User: A tryptophan sits among the loops of a site on a DUF192 domain-containing protein from an unclassified Bordetella. What does an antibody Fv need there?

Target: MAGPTHAQGITEPQAVLPKTQLSAGIHIIQAEVANSDETRQRGLMFRKRLDGNDGMLFVFERPDKQCFWMHNTPLPLSIAFIADDGTIVNIDDMAPETDDTHCSRKPVRYALEMAQGWFADHGISAGKKIDGLP

Starting Fv: VH: QVKLVESGGGVVQPGRSLRLSCEASGFTVSDYYIHWVRQAPGKGLEWVAVITSLLGVTYYADSVKGRFTISRDNSKNTVFMQMDSLRAEDTAVYYCHRIEYLIGIEYYYWGQGTLVTVSS VL: DIQMTQSPSTLSASVGDRVTITCRASQSISKFLAWYQQKAGKAPKLLIYKASNLGSGVPSRFSGSGSETDFTLTISSLQPDDVATYYCQQLPRTLRTFGQGTKVEIK

A model of the two together, with the target as the first chain:
């Protein structure tokens, strides 16, 4: 048996992560929780489908400036950067398979990715609160 | 063993065309972004173009937009760059290049380059 | 487009000297900057990624620092093997631009 080979990069989606329910006012979100370096780096890379009110919640150990990109991510997404108290700091739309970075305007504890346009379609903007955060 | 091998360079007159190839081995070409970077003799590196992974979206530097076209043939595990309406300032070594993003480290892979000379 | 400006264009130093090369971005690129070393006739080699992380197999005399718009590559003790041209590159845009390069020579 050959010894360890060069590690292969990310070439397939990660398994569906445990979900948590979040809310923004009356709107319910079913979010997969990415709370480790590995799950946060993989995110929604190579994912081909994201239904309705499904999303991915990125959880960070400490508030910090966070930057996201759409590397290997074919789905159009919007991202909400969320402060420690659950308040949305800023929301960006992100084009599929682009490497342009989208960063929080100030330190955040969470980022929430939804299908592009989801926040605008539900009347959710910066300053609104997300409930249910771990 | 990740390898990238460029070919198709040569000497051509201004206004003519060339097609460069970047053949990949050790990985599936459609799983990664493949970039073209060029370097004119005695000059610096210039980013030229990219084709993305799943969707195969292409982006170009302004200096080549409308004249260069990237394509990908997955059955040959190869990326091509068709270079039309070549100009003297397109004279360069052309590299293809990709990046491996791992946790805690990044690996950058370059081909050996292929020389394109555009002169009368 | 993000423009990357390196200085100096050419640098001569003695073996053992501390060498500093700077790179300025026209807009904030956070920490998403790479440094490359290129020797004559060879493809570029990664030195530093994400502004400060050493690439695989890169000697510890190389270091990087900076964020946002101002970045520095440092060689703590210049060696003959370090004669090369050095480039910075921004990565937070799909249109990835390079600095113009810094040629390092031994006196």
């Amino acid at each position: 048996m050959a010894g360890p080979t060069h590690a292969q990069g990310i070439t397939e989606p990660q398994a569906v992560l445990p979900k948590t329910q979040l809310s923004a006012g009356i709107h319910i979100i079913q979010a997969e929780v990415a709370n480790s370096d590995e799950t946060r780096q993989r995110g929604l890379m190579f994912r081909k489908r994201l239904d309705g009110n499904d999303g991915m919640l990125f959880v960070f150990e400490r508030p910090d400036k966070q930057c996201f990109w759409m590397h290997n991510t074919p789905l159009p997404l919007s991202i909400a950067f969320i402060a420690d108290d659950g308040t949305i700091v800023n929301i960006d739309d992100m084009a599929p398979e682009t490497d342009d970075t989208h960063c929080s305007r100030k330190p955040v504890r969470y980022a929430l990715e939804m299908a592009q346009g989801w926040f605008a379609d539900h009347g959710i903007s910066a300053g609104k609160k997300i409930d249910g955060l771990p | 063993q990740v390898k990238l091998v460029e070919s198709g360079g040569g000497v051509v007159q201004p206004g003519r065309s060339l097609r460069l190839s970047c053949e990949a081995s050790g990985f599936t070409v459609s799983d990664y972004y493949i970039h073209w970077v060029r370097q004119a003799p005695g000059k610096g590196l210039e980013w030229v173009a990219v084709i993305t992974s799943l969707l195969g979206v292409t982006y170009y530097a302004d200096s080549v937009k409308g004249r260069f076209t990237i394509s990908r043939d997955n059955s040959k595990n190869t990326v091509f760059m068709q270079m039309d309406s070549l100009r003297a300032e397109d004279t360069a070594v052309y590299y293809c290049h990709r990046i491996e993003y791992l946790i805690g480290i990044e690996y950058y892979y370059w081909g050996q380059g292929t020389l394109v000379t555009v002169s009368s | 487009d993000i423009q990357m400006t390196q200085s100096p264009s050419t640098l001569s130093a003695s073996v053992g000297d501390r060498v500093t090369i700077t790179c300025r971005a026209s807009q904030s690129i956070s920490k998403f900057l790479a440094w490359y070393q290129q020797k004559a006739g060879k493809a570029p080699k990664l030195l530093i990624y994400k502004a400060s992380n050493l690439g695989s197999g890169v000697p510890s005399r190389f270091s990087g620092s900076g964020s946002e718009t101002d970045f520095t590559l440092t060689i703590s003790s210049l060696q003959p093997d370090d004669v090369a041209t050095y480039y910075c590159q921004q990565l937070p845009r799909t249109l990835r631009t390079f600095g113009q390069g810094t040629k390092v020579e031994i006196k």

Advisor: That tryptophan is Trp69, and the starting Fv also meets an acidic loop bearing Glu97, Asp99 and Asp100. All structures and mutation effects here come from computational prediction, not measurement. Binder residues carry H: or L: for the heavy or light chain, target residues have no prefix, and numbering is sequential along each chain.

User: What does H:Y33L/H:L102V do?

Advisor: It is predicted to weaken binding greatly. H:Tyr33 lies against His71 and hydrogen-bonds to Asp99 and the Glu97 backbone, while H:Leu102 only grazes the target. Leucine cannot make those bonds, a plausible cause, though the mutant has no reliable pose to inspect.

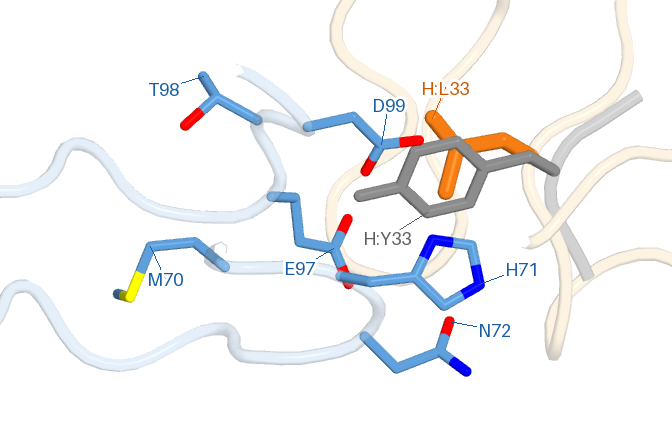
H:Y33L overlaid on the parent's pose near His71, Glu97 and Asp99, with the old side chain gray, the new orange and target residues blue. These views use one predicted model apiece and draw its polar contacts as dashes; some don't hold up in repeat predictions, and the text doesn't count them.

User: And H:Y101S/L:L91S?

Advisor: Predicted binding falls sharply, with no dependable placement. H:Tyr101 rests on Trp69 and His71, and serine is probably too small to cover those rings. L:Leu91 merely brushes Asp99, but its replacement may contribute.

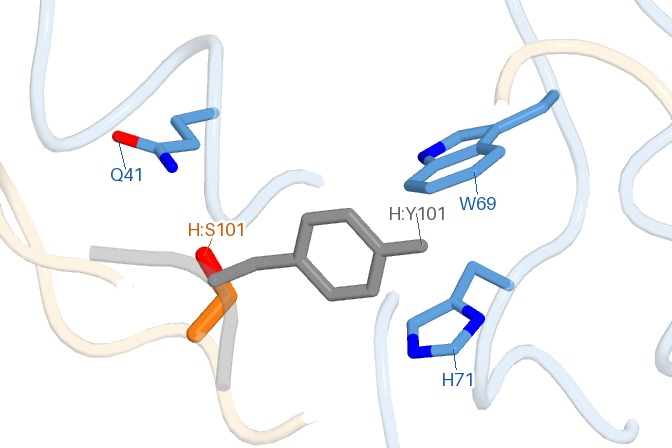
H:Y101S beside Gln41, Trp69 and His71.

User: What about H:L54V/L:S30E?

Advisor: This pair is predicted to strengthen binding, and the mutant becomes the parent. H:Val54 trades Lys48 for Phe46 while keeping Pro74 and its backbone bond to Glu97. Where L:Ser30 hardly reaches Cys67, L:Glu30 lies against Cys67 and Cys103 and forms a salt bridge with Lys65. Either the charge pairing or the altered packing could be responsible.

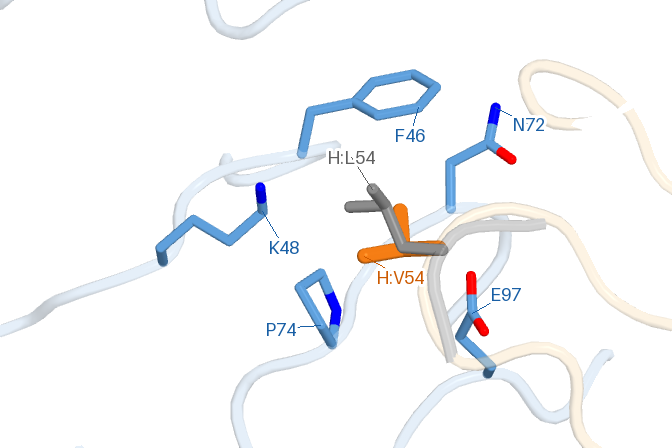
H:L54V among Phe46, Lys48, Pro74 and Glu97.

User: How does H:I103L/L:K31V fare?

Advisor: Much weaker binding is expected. H:Ile103 sits against helical Asp37, Glu38 and Gln41, whereas leucine meets Ile10 instead. H:Leu102 gains Trp69, but hydrogen bonds from H:Glu100 to Gly9 and H:Tyr101 to Gln41 disappear. Position L:31 has no stable contact either way, so altered branching may be rearranging the heavy-chain loop.

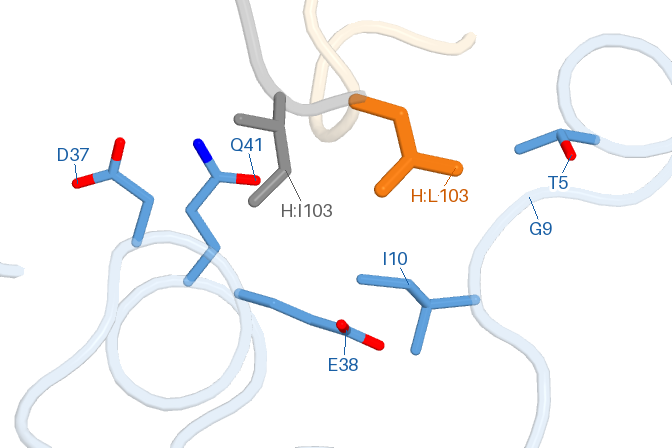
H:I103L with Ile10, Asp37, Glu38 and Gln41.

User: What happens with H:T52G/L:L91F?

Advisor: These mutations are predicted to weaken binding severely, and no trustworthy pose emerges. Glycine removes the H:Thr52 hydroxyl that bonds to Glu97, while phenylalanine might crowd the space near Asp99. Their effects cannot be separated.

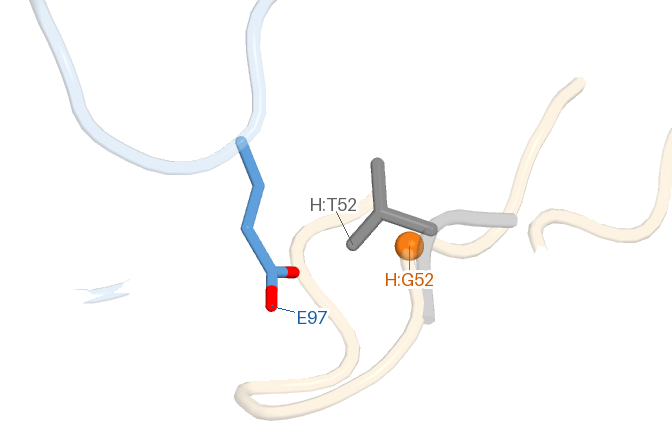
H:T52G next to Glu97.

User: And H:L55M/H:Y101V?

Advisor: Modelled binding is far weaker, with the pose unresolved. In the parent, H:Leu55 nestles against Pro74 and Glu97, and H:Tyr101 covers Trp69 and His71. Valine, like serine earlier, lacks the ring, which suggests aromatic packing matters, although methionine may also fit poorly.

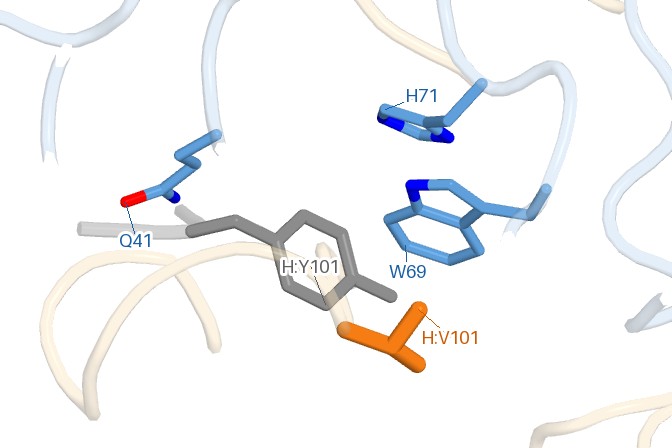
H:Y101V overlaid on the parent's pose by Gln41, Trp69 and His71.

User: What comes of H:V57K/H:L102K?

Advisor: Binding is predicted to strengthen, making this the new parent. H:Val57 has no lasting contact, but lysine hydrogen-bonds to the Pro96 backbone. H:Lys102 turns a glancing contact into packing with Ala7 and Gln8, plus a bond to the Gln8 backbone. Long hydrogen-bond donors seem suited to reaching these carbonyls, even though H:Tyr33 loses its Glu97 packing and H:Tyr101 its Gln41 bond.

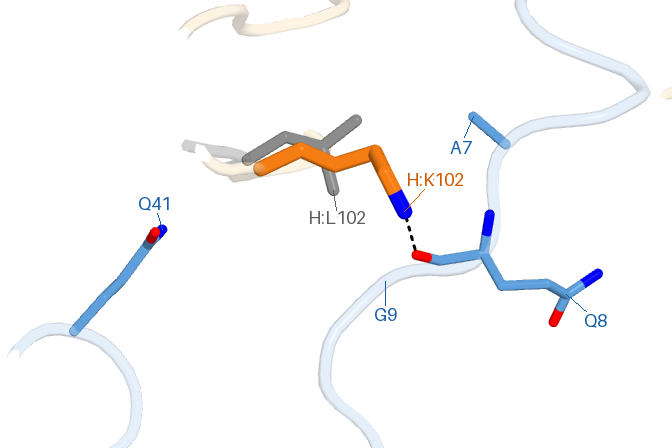
H:L102K near Ala7, Gln8, Gly9 and Gln41.

User: How about H:Y32F/L:T94I?

Advisor: That is predicted to weaken binding. H:Phe32 keeps tyrosine's contact with Thr11. L:Ile94, however, only leans on Asp99, where threonine hydrogen-bonds to both Asp99 and Asp100. That polar loss is the likelier cause, despite a new backbone bond between L:Pro92 and Asp100.

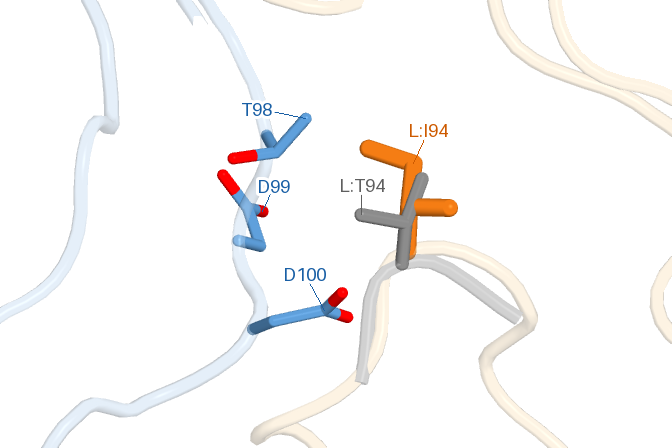
L:T94I beside Thr98, Asp99 and Asp100.

User: And H:S53N/L:F32N?

Advisor: The prediction is a large loss of binding, without a credible pose. H:Ser53 bridges Asn72 and Glu97 through hydrogen bonds, and asparagine may be too bulky there. At L:32 it removes a ring that covers Cys67 and Thr101.

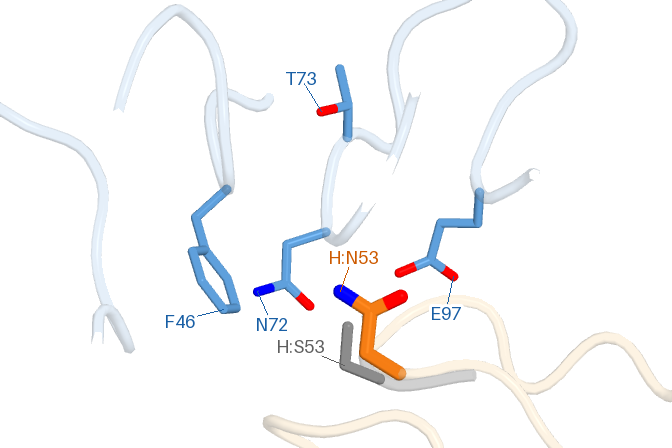
H:S53N overlaid on the parent's pose near Phe46, Asn72 and Glu97.

User: What does L:L91K/L:R93K do?

Advisor: It is predicted to strengthen binding, and both lysines pass into the parent. The contacts do not explain why: L:Lys91 skims Asp99 as leucine does, and L:Lys93 touches Asp100 less than arginine does. Extra positive charge near the acidic loop is one possibility.

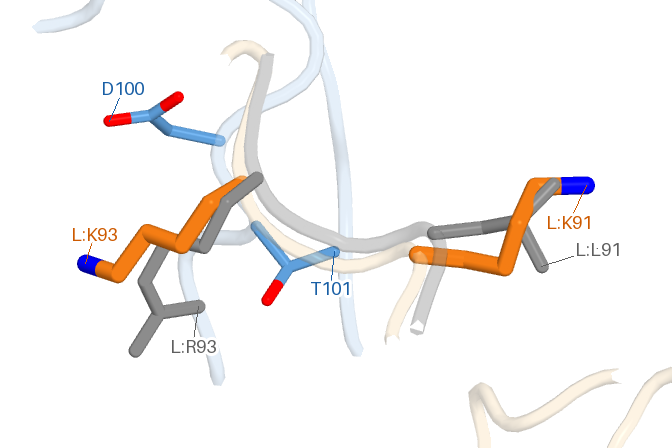
L:L91K/L:R93K with Asp100 and Thr101.

User: What about H:V54F/H:L55G?

Advisor: Expected binding drops steeply, and the placement becomes uncertain. Both parent residues press against Pro74 and bond to Glu97 through their backbones. A bulky ring followed by a flexible glycine could distort that arrangement.

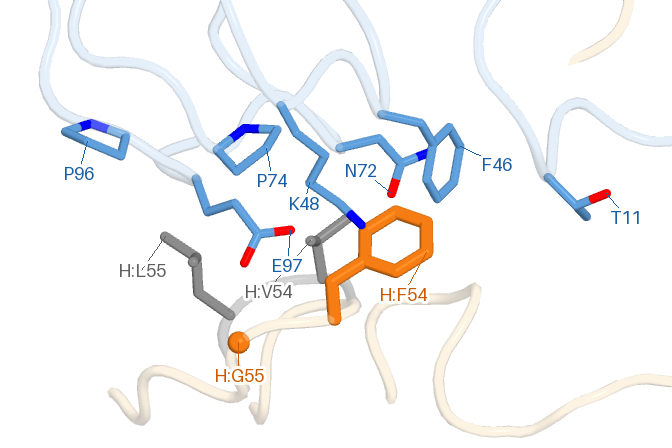
H:V54F/H:L55G overlaid on the parent's pose by Phe46, Lys48, Pro74 and Glu97.

User: And H:Y32Q/L:E30Q?

Advisor: Together they are predicted to weaken binding greatly. H:Gln32 loses Thr11. L:Gln30 gives up Lys65, Cys67 and Cys103 and only brushes Asp99, suggesting a shifted pose. Neutral glutamine cannot keep the salt bridge, but the missing ring at H:32 may matter too.

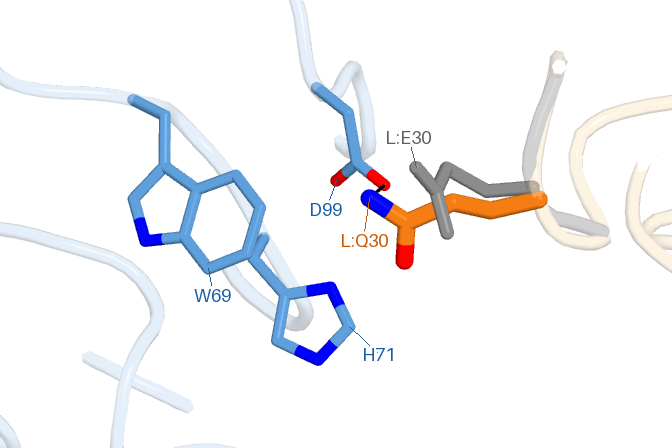
L:E30Q near Trp69, His71 and Asp99, with the parent overlaid on the mutant's pose.

User: How does H:G56M/H:E100D compare?

Advisor: Predicted binding is essentially unchanged, so the parent stays. Position H:56 scarcely meets Glu97 either way. H:Asp100 replaces faint contacts with packing on Gln8 and a bond to the Gly9 backbone. Meanwhile, H:Tyr33 swaps its Asp99 bond for one to Asn72, and H:Ile103 loses a bond to Gln41, so gains and losses may cancel.

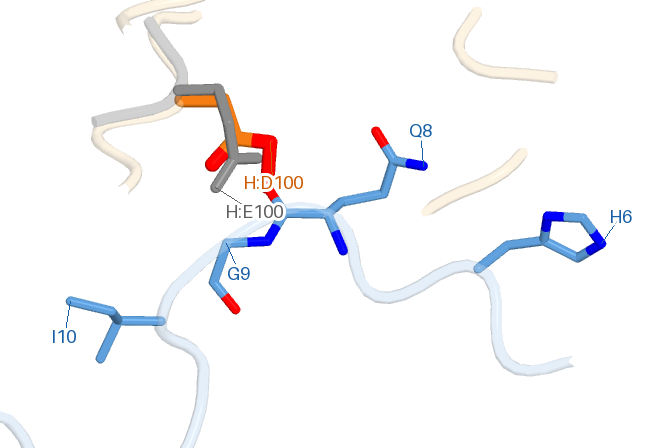
H:E100D among His6, Gln8, Gly9 and Ile10.

User: What happens with H:E100Y/L:F32W?

Advisor: A large weakening of binding is predicted. H:Tyr100 gains packing from Ala7 to Gly9 and bonds to the His6 and Ala7 backbones. Yet L:Trp32 largely withdraws from Cys67 and Thr101, and H:Val54 loses Lys48. Added contacts with the possibly mobile N-terminus may not repay those losses.

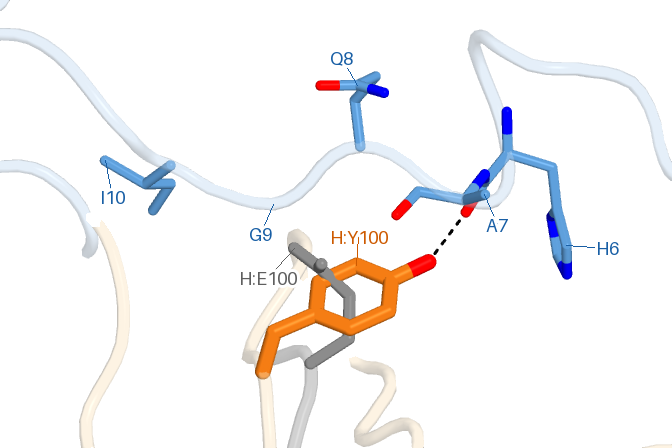
H:E100Y alongside His6, Ala7, Gln8 and Gly9.

User: And H:D31G/H:Y33K?

Advisor: This mutant is expected to bind far more weakly. H:Gly31 loses most of aspartate's contact with Thr11. H:Lys33 still meets His71 and forms a salt bridge with Asp99, but H:Val54's Lys48 contact and H:Ile103's Gln41 bond vanish. Charge pairing apparently cannot offset the lost ring, the added flexibility, or both.

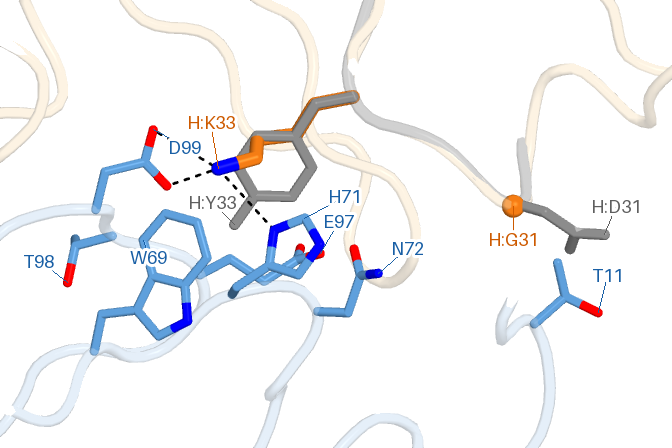
H:D31G/H:Y33K with Thr11, His71, Asn72 and Asp99.

User: Which design is best overall?

Advisor: The one carrying H:L54V/H:V57K/H:L102K and L:S30E/L:L91K/L:R93K. It is predicted to bind far more strongly than the starting Fv, with a confidently modelled interface.

Final Fv: VH: QVKLVESGGGVVQPGRSLRLSCEASGFTVSDYYIHWVRQAPGKGLEWVAVITSVLGKTYYADSVKGRFTISRDNSKNTVFMQMDSLRAEDTAVYYCHRIEYKIGIEYYYWGQGTLVTVSS VL: DIQMTQSPSTLSASVGDRVTITCRASQSIEKFLAWYQQKAGKAPKLLIYKASNLGSGVPSRFSGSGSETDFTLTISSLQPDDVATYYCQQKPKTLRTFGQGTKVEIK

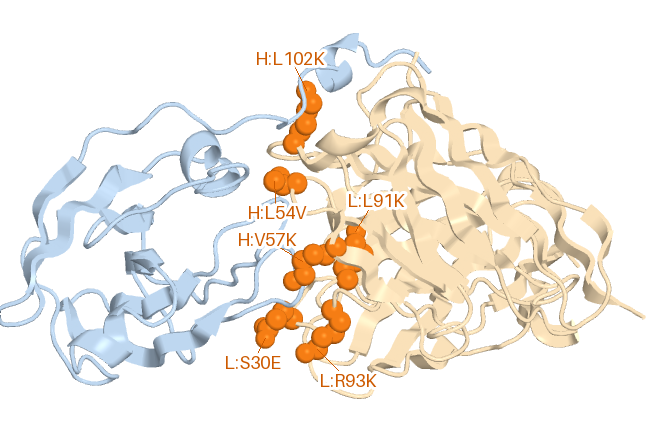
The final complex, with the target pale blue, the binder pale orange and side chains that differ from the start as orange spheres.

User: So what does this target want?

Advisor: The predictions favor hydrogen-bond donors and positive charge along the acidic loop: small hydroxyl residues at H:52 and H:53 for Glu97, H:Tyr33 and L:Arg96 for Asp99, and L:Thr94 for Asp100. Around these, they favor H:Tyr101 against Trp69 and His71, L:Phe32 against Cys67, a ring at H:32 by Thr11, aliphatic residues at H:54 and H:55 by Pro74, and H:Ile103 against the helix. Glutamate at L:30 complements Lys65, and lysines suit the margins, as at H:57.

They disfavor stripping the interface's aromatic rings or hydroxyls, putting glycine at contact positions, and gaining N-terminal contacts at the expense of existing packing. Because the mutations come in pairs, each single-position preference remains an inference.